# Fitting a nanobody to a YciI family protein

How can a binder cover an oily patch while satisfying the polar groups around it? The target, a YciI family protein from Acidobacteriaceae, poses this problem with a site where helices and strands supply mostly hydrophobic side chains, and loops add charges and hydrogen-bonding groups. The binder is a 123-residue nanobody, numbered sequentially rather than by an antibody scheme.

Target sequence: MSSSSPKRPDVPRNLKPYFLCLLKKGPRWNITEGNEDLMPKYLAWLRSETEARRILFAGPVTDRGDIIGIAVLAADTADEASAIADANPGIESGHFLAELHPCFLPALDGVKVEY

Starting binder: QVQLVESGGGLAKPGGSLRLSCVATGTLYNLISMGWYRQAPGKDRELVAEILLFNYINYADSVKGRFTISRDDAKNAVYLQMSDLKSEDTAVYYCNIKLGPRSPRSTEPIDYWGQGTRVTVSS

Modelled complex:
């Protein structure tokens, strides 16, 4: 079975739509008073979203720039993706900002987060 | 290789203040945490304060409200502002930096430790 015509680049056949979430330093990034429970709440939220498969994976970015983390969201619409991101307790508190980008990636069905 | 240079220790009176500094030389790949530990005579080394990923800060209960940890990424530095010093704060203070693995084939994080700087609070 031919999946391409002549002169076409060999594009991966398993690209699916996702949303890339860039987690950035928020306006309250440097405010630590009153945030003692933020990280446990964030990690519990992330685990819940990962188990529900609304977030496929997430991780910190370690180059000490303004982007501090990434996540890949499985959402059908931009409104749904925004709803997932806005539920992040670090967004509401101002510790993080989320920047959402629709994207195509190879199918991520097999990615597993271990707890 | 990473080397840590600590400074700022010394003698203080109860209620006094000191500021510890730690500057890392070398490249800090995949920085996980920067922090301060201390070891008093006859006791085990204990965490004093640390800055984790996402700028999450953790303090030992014994120093909360008196000590403030901060960092300067441009200088590869971590600081400990110690205020309201008590005789029980007397210890050798050690800077610690933890780096994550450099590649997916690497096995473990690497801890780097300073040589220690002595803090004596005389009552």
């Amino acid at each position: 079975m031919s999946s391409s015509s002549p002169k076409r680049p060999d594009v991966p056949r398993n690209l699916k739509p996702y949303f890339l979430c860039l987690l950035k330093k928020g306006p309250r990034w440097n405010i630590t008073e009153g945030n003692e429970d933020l990280m446990p709440k964030y990690l519990a939220w992330l685990r819940s979203e990962t188990e529900a498969r609304r977030i496929l994976f997430a991780g910190p970015v370690t180059d000490r720039g303004d982007i501090i983390g990434i996540a890949v969201l499985a959402a059908d619409t931009a409104d749904e993706a925004s709803a997932i991101a806005d539920a992040n307790p670090g967004i509401e508190s101002g510790h993080f900002l989320a920047e959402l980008h629709p994207c195509f990636l190879p199918a991520l069905d097999g990615v597993k987060v271990e707890y | 290789q990473v080397q840590l240079v600590e400074s700022g220790g010394g003698l203080a009176k109860p209620g006094g203040s000191l500021r510890l500094s730690c500057v890392a030389t070398g490249t800090l790949y995949n920085l996980i945490s920067m922090g301060w530990y201390r070891q008093a005579p006859g006791k085990d080394r204990e965490l004093v304060a640390e800055i984790l990923l996402f700028n999450y800060i953790n303090y030992a209960d014994s120093v909360k409200g008196r000590f403030t940890i901060s960092r300067d990424d441009a200088k590869n530095a971590v600081y400990l502002q110690m205020s309201d010093l008590k005789s029980e704060d007397t210890a050798v203070y050690y800077c610690n930096i933890k780096l994550g693995p450099r590649s997916p084939r690497s096995t473990e994080p690497i801890d780097y430790w300073g040589q220690g700087t002595r803090v004596t609070v005389s009552s």

All structures here are computed, so every effect on binding is a prediction, not a measurement. Each round edits the running best, initially the starting binder, and is compared with it.

## Round 1

What follows from L to W at position 31, L to V at position 53 and Y to N at position 56?

Prediction: A large predicted loss. In the starting binder, L31 in CDR1 rests against target R64. In CDR2, L53 meets target P60, while Y56 touches target M39 and hydrogen-bonds to the backbone of target E36. The variant cannot be placed reliably, leaving its new contacts unknown, and is dropped.

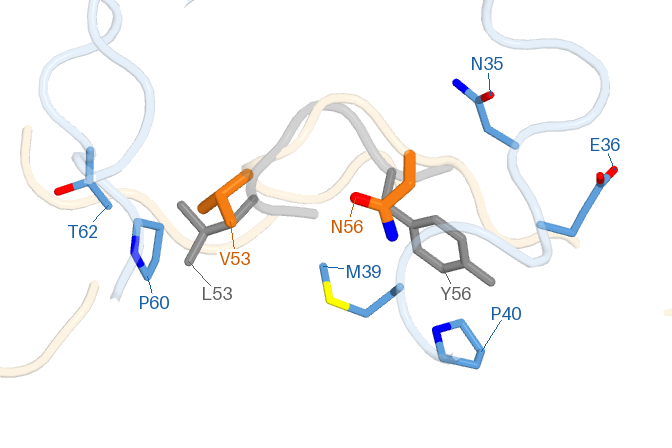
Y to N at position 56 and L to V at position 53, with old side chains gray, new ones orange, and target residues including E36, M39 and P60 blue. These views use one predicted model apiece and draw its polar contacts as dashes; the text goes by what most predictions agree on, which may be fewer bonds.

## Round 2

How does the binder fare with L to Y at position 28, L to I at position 53 and N to S at position 55?

Prediction: Predicted affinity falls steeply. Binder Y28 keeps the leucine's contact with target R64 and adds a hydrogen bond, and I53 still meets target P60. However, binder N55 touches target W29 and bonds to its backbone, whereas S55 leaves W29 and bonds through its own backbone to target N35. Binder F54 and Y56 also lose their bonds to target H95 and E36. These losses may outweigh the new contacts, and the edits are discarded.

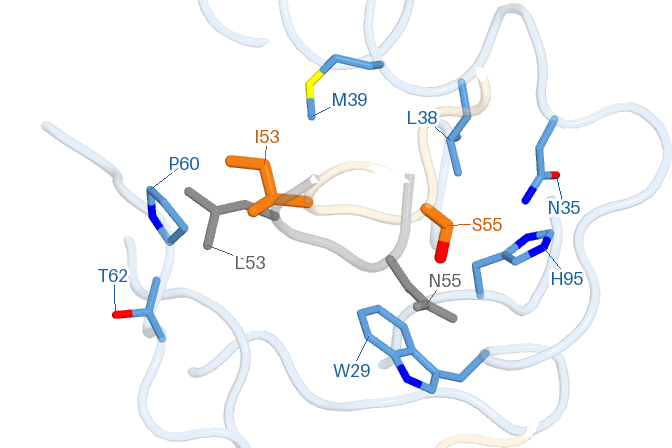
N to S at position 55 and L to I at position 53, with target W29, N35 and P60.

## Round 3

What about L to I at position 28, L to Y at position 31, Y to R at position 56 and I to T at position 57?

Prediction: The set is predicted to be very damaging. It replaces the leucines against target R64 and puts more polar side chains where the binder touches target M39 and T32. Weaker hydrophobic contact is plausible, but no dependable pose emerges to show it. The starting binder stays.

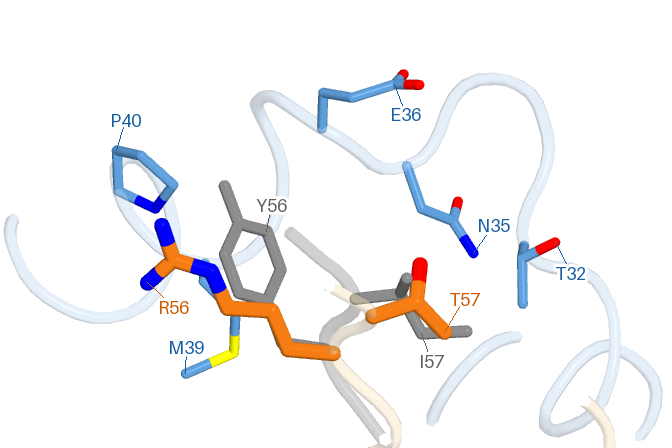
Y to R at position 56 and I to T at position 57, with target T32, E36 and M39.

## Round 4

What does I to V at position 57 do alone?

Prediction: It is predicted to be harmless, with no clear benefit. Valine is one carbon smaller but still touches target T32, suggesting that the extra carbon contributes little. Binder F54 also reaches target L23. The edit is not adopted.

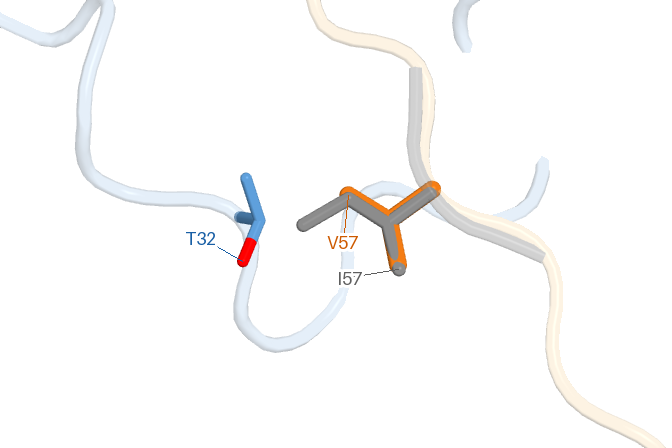
I to V at position 57, beside target T32.

## Round 5

What happens with N to D at position 55?

Prediction: This single edit brings a large predicted loss. Binder D55 still touches target W29 and hydrogen-bonds to it, but the bond to that residue's backbone is gone. Aspartate resembles asparagine in shape, yet it is charged and lacks the amide hydrogen-bond donor, which probably matters here. Binder R71 no longer sits near the like charge of target R64, but that does not rescue the design. N55 stays.

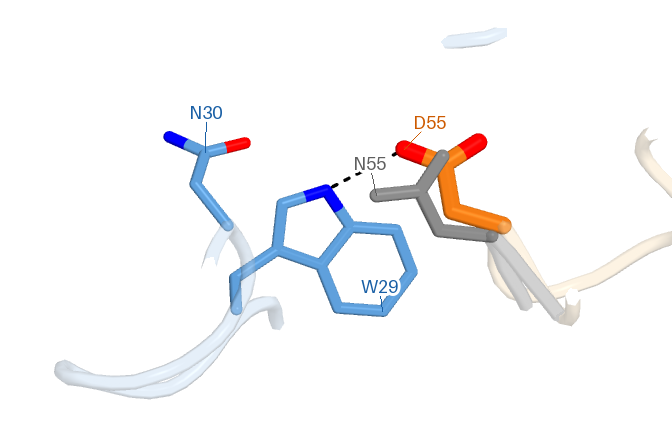
N to D at position 55, with target W29 and N30.

## Round 6

And N to K at position 58?

Prediction: Predicted affinity rises. Neither side chain at this CDR2 position touches the target consistently, so contacts do not explain the result. The positive charge might suit a site containing target E33 and E36, though that is conjecture. K58 enters the running best.

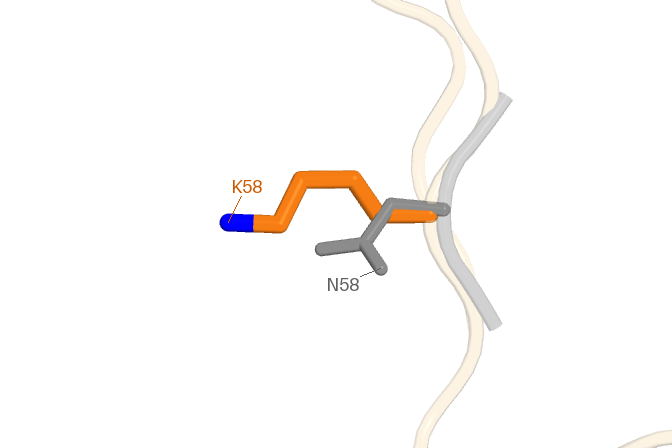
N to K at position 58, with no target residue close enough to draw.

## Round 7

What comes of F to M at position 54, N to D at position 55, Y to F at position 56 and I to A at position 57?

Prediction: Together they are predicted to be very harmful, and are not kept. Binder F54 nestles among target M39, Y42, P60, I68 and F96, a pocket that flexible methionine may fill less well. The set also includes D55, unfavorable by itself, and trims the side chain against target T32. With no trustworthy pose, blame cannot be divided.

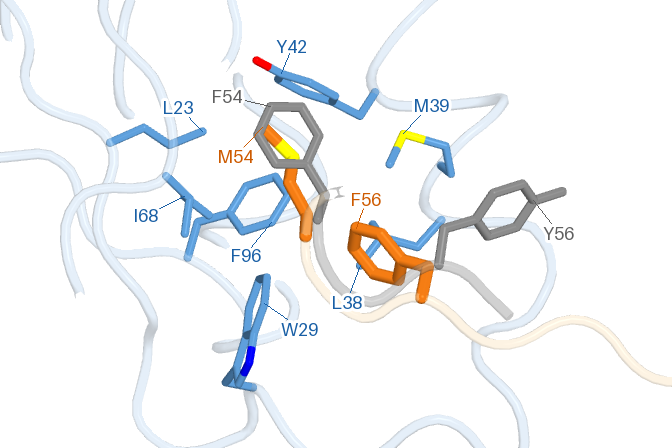
F to M at position 54 and Y to F at position 56, with target M39, Y42, I68 and F96.

## Round 8

How do L to H at position 31, L to F at position 53, F to Y at position 54 and N to D at position 55 combine?

Prediction: They give a large predicted loss and are dropped. Rings replace the leucines against target R64 and P60, and the pocket ring gains a hydroxyl, but the resulting pose is uncertain. D55 could account for the loss, so little is learned about its companions.

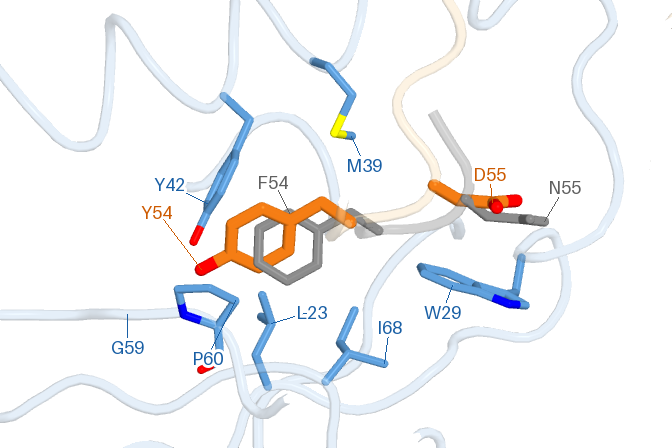
F to Y at position 54 and N to D at position 55, with target W29, Y42, G59 and P60.

## Round 9

What is the effect of L to V at position 53, F to Y at position 54, Y to F at position 56 and Y to T at position 59?

Prediction: A predicted gain, and all four are carried forward. Binder V53 keeps the contact with target P60. Y54 occupies the pocket, trading target M39 for L23 and retaining its backbone bond to target H95. It adds hydrogen bonds to target Y42 and the backbone of target G59, so its hydroxyl appears to find partners in an otherwise oily space.

Binder Y56 touches only target M39 in the preceding design, whereas F56, free of a hydroxyl, also reaches target L38, Y42 and F96. Binder T59 hydrogen-bonds to target E36, where the tyrosine has no lasting contact. Each change looks plausible, but none is isolated.

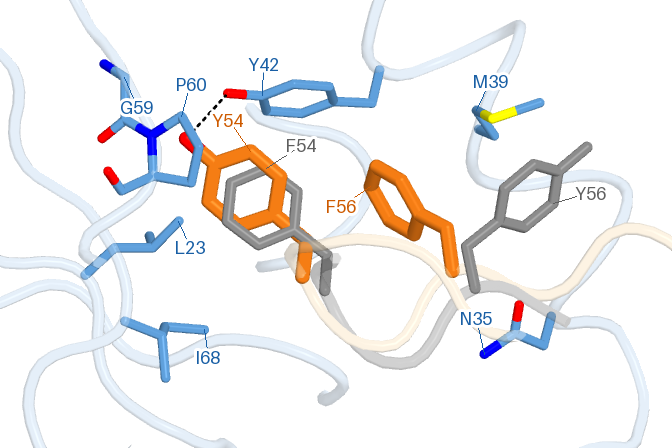
F to Y at position 54 and Y to F at position 56, with target L23, M39, Y42 and G59.

## Round 10

In this setting, what does I to V at position 57 do?

Prediction: Predicted affinity holds about level. Binder I57 now touches target T32 and N35, with a backbone bond to N35. Valine keeps only T32, suggesting that the N35 contacts are dispensable. The running best is unchanged.

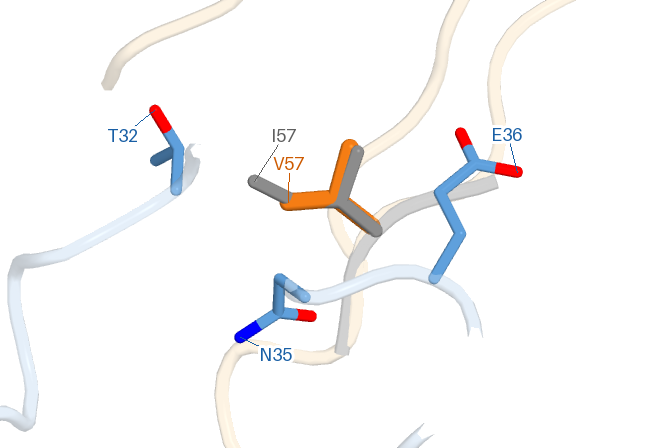
I to V at position 57, with target T32, N35 and E36.

## Round 11

What results from L to V at position 28, Y to N at position 54 and N to Q at position 55?

Prediction: Predicted affinity drops sharply, and the edits are discarded. No reliable complex emerges, so explanations are tentative. Binder N54 lacks a ring to fill the pocket, Q55 may hold its amide too far out for the backbone of target W29, and V28 has less reach toward target R64.

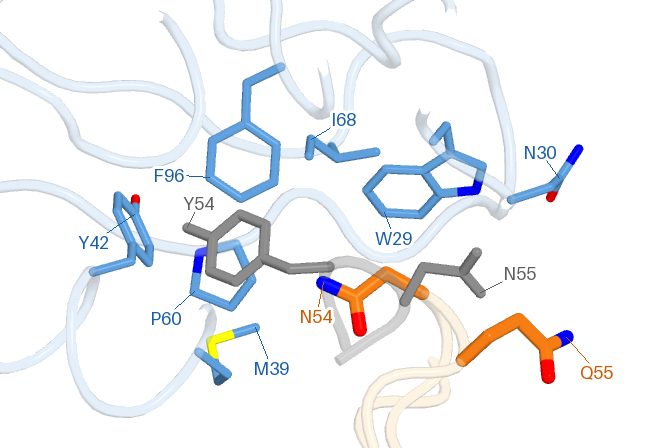
Y to N at position 54 and N to Q at position 55, with target W29, Y42, P60 and F96.

## Round 12

What about N to T at position 30, Y to D at position 54 and T to I at position 59?

Prediction: These are predicted to be severely damaging and are not retained. Binder N30 and T59 supply hydrogen bonds to target T62 and E36, and both are replaced. D54 would also put a charge in the hydrophobic pocket, which is usually costly. The pose is too uncertain to confirm these effects.

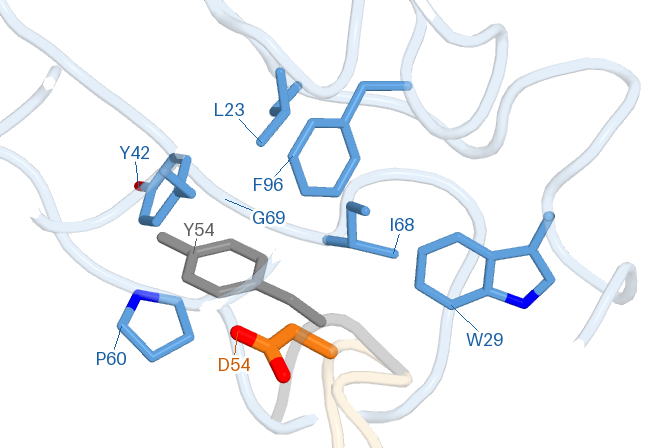
Y to D at position 54, laid onto the earlier design's pose, with target L23, Y42, I68 and F96.

## Round 13

How does the binder respond to Y to L at position 54, N to V at position 55 and F to Y at position 56?

Prediction: The predicted loss is large. Binder L54 still touches target P60, I68 and F96, but loses L23, Y42 and the tyrosine's hydrogen bonds. V55 contacts target W29, L38, H95 and F96 while giving up the asparagine's bonds. Y56 loses target L38 and F96, and the salt bridge from binder K64 to target E36 disappears. New oily contacts apparently cannot replace the polar ones, and the set is dropped.

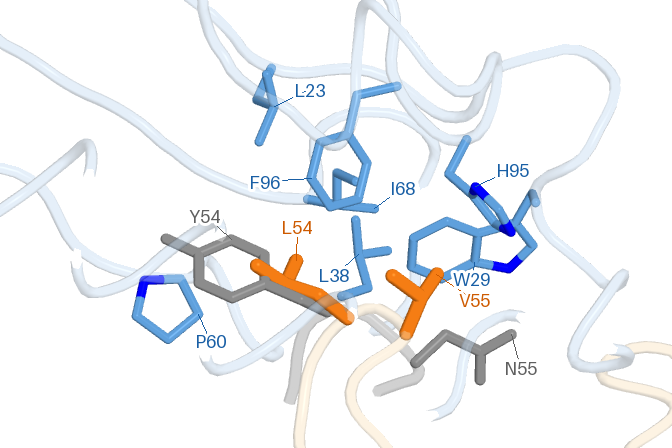
Y to L at position 54 and N to V at position 55, with target W29, L38, P60 and F96.

## Round 14

What follows from L to G at position 28, Y to N at position 54, I to L at position 57 and T to I at position 59?

Prediction: Predicted affinity falls a long way. Binder N54 keeps the backbone bond to target H95 but loses the pocket contacts, a likely major cost. G28 only grazes target R64, and I59 cannot hydrogen-bond to target E36 as threonine does. L57 still touches target T32 and N35, without the backbone bond. None is kept.

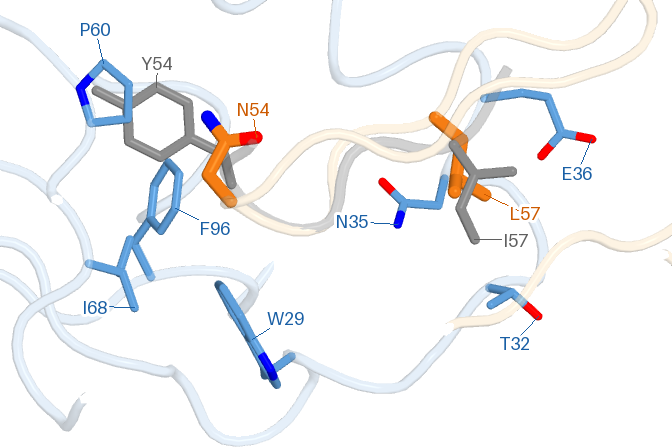
Y to N at position 54 and I to L at position 57, with target T32, N35, P60 and F96.

## Round 15

What happens with V to W at position 53, F to I at position 56 and I to Y at position 57?

Prediction: The combination is predicted to be strongly harmful and is discarded. Binder W53 still meets target P60, and Y57 target T32. I56, however, loses target L38, Y42 and F96, lying against N35, E36 and M39 instead. The unedited binder Y54 loses its bonds to target Y42 and G59, suggesting that its neighbors help seat it.

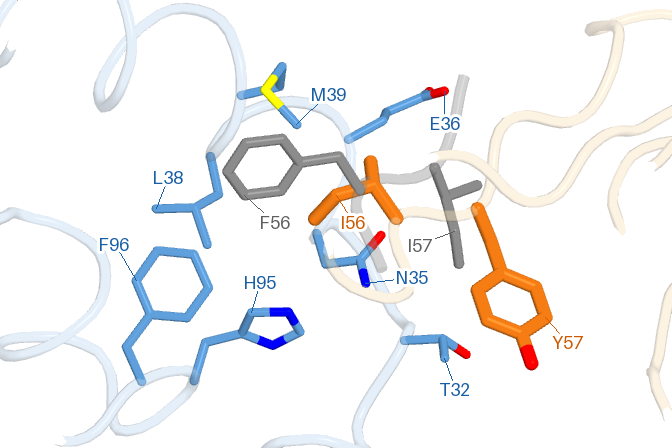
F to I at position 56 and I to Y at position 57, with target T32, N35, M39 and F96.

## Round 16

And L to V at position 31, Y to S at position 54, N to F at position 55 and F to Y at position 56?

Prediction: A large predicted loss leaves the running best in place. Binder L31 only brushes the target by now, so the likelier costs are serine leaving the pocket unfilled and phenylalanine removing the amide beside target W29. No convincing pose is available to check this.

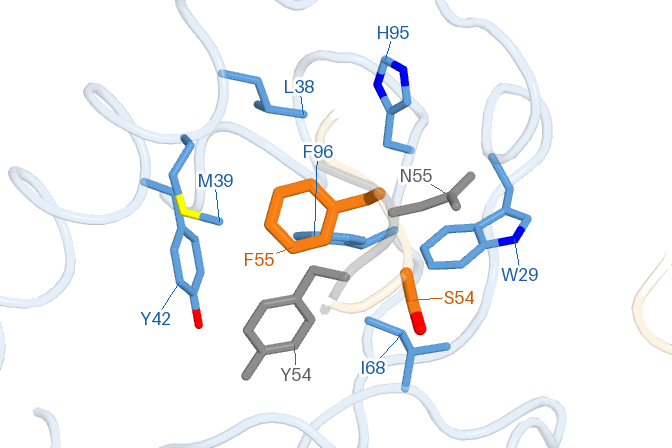
Y to S at position 54 and N to F at position 55, with target W29, Y42, I68 and F96.

## Round 17

What comes of N to S at position 30, V to I at position 53 and F to Y at position 56?

Prediction: Though conservative, these edits are predicted to be very damaging. Binder S30 loses the bond to target T62, while I53 keeps target P60. Y56 leaves target L38, Y42 and F96 for E36 and P40, retaining M39, perhaps because its hydroxyl resists burial. Binder Y54 and T59 lose their bonds to target Y42 and E36. The edits are dropped.

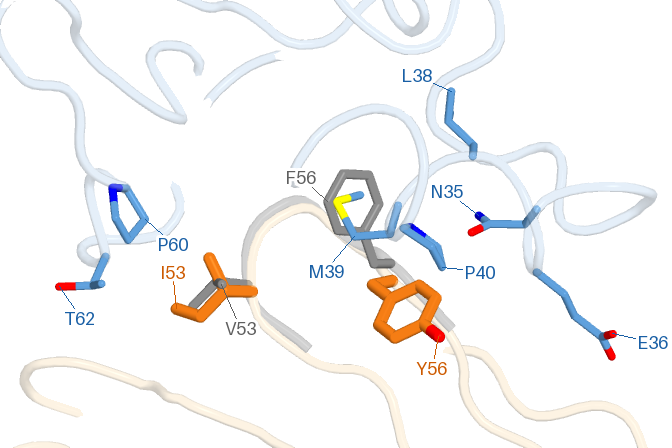
F to Y at position 56 and V to I at position 53, with target E36, M39, P40 and P60.

## Round 18

How do L to P at position 52, V to F at position 53, T to Y at position 59 and S to E at position 106 fare?

Prediction: Predicted affinity declines steeply, and none is adopted. Proline may distort CDR2 where binder L52 touches target M39, F53 may crowd target P60, and Y59 replaces a partner of target E36. Position 106, in CDR3, has no lasting contact beforehand. The variant cannot be placed well enough to separate these possibilities.

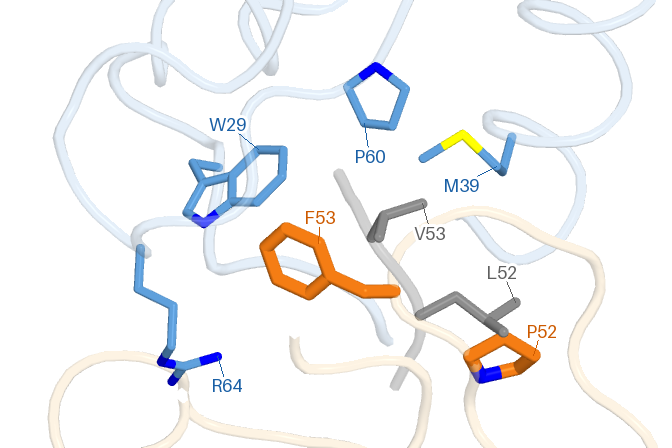
V to F at position 53 and L to P at position 52, with target M39 and P60.

## Round 19

What results from I to V at position 57, T to S at position 107 and D to Y at position 111?

Prediction: The set is predicted to be advantageous and is kept. Binder V57 touches target T32 and E36, giving up N35. Binder T59 and K64 lean against target E36, although the K64 salt bridge is lost, and binder T68 meets target E33. V57 alone makes little predicted difference, which suggests a role for the CDR3 edits. Yet neither position touches the target steadily, before or after, so contacts leave the gain unexplained.

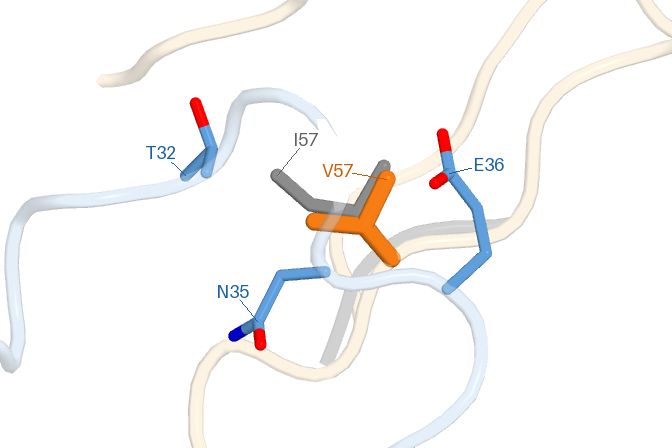
I to V at position 57, with target T32, N35 and E36.

## What does this target want from a binder?

The overall best design combines the edits of rounds 6, 9 and 19. It shows a large predicted gain over the start, with a confidently modeled interface.

Final binder: QVQLVESGGGLAKPGGSLRLSCVATGTLYNLISMGWYRQAPGKDRELVAEILVYNFVKTADSVKGRFTISRDDAKNAVYLQMSDLKSEDTAVYYCNIKLGPRSPRSSEPIYYWGQGTRVTVSS

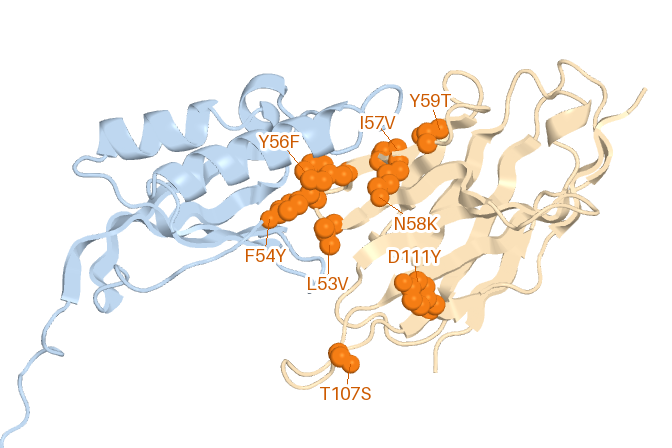
The whole final complex, with the target pale blue, the binder pale orange, and side chains that differ from the start as orange spheres.

The predictions favor an interface carried by CDR2. At binder position 54 they favor an aromatic ring in the pocket of target L23, Y42, P60, I68 and F96, with tyrosine's hydroxyl reaching Y42 and the G59 backbone. Position 55 calls for asparagine against target W29, and position 56 for phenylalanine against target L38, M39, Y42 and F96.

Around this core, the favored binder has compact hydrophobic residues at 53 and 57, threonine at 59 for target E36, and asparagine at 30 for target T62. Lysine at 58 is predicted to help; it touches target M39 in the final model, but the reason for its benefit is unclear.

The clearest thing to avoid is aspartate at 55, whose predicted harm appears in isolation. The predictions also disfavor nonaromatic residues at 54, other replacements at 55 and large rings at 53, though that evidence comes only from combined edits.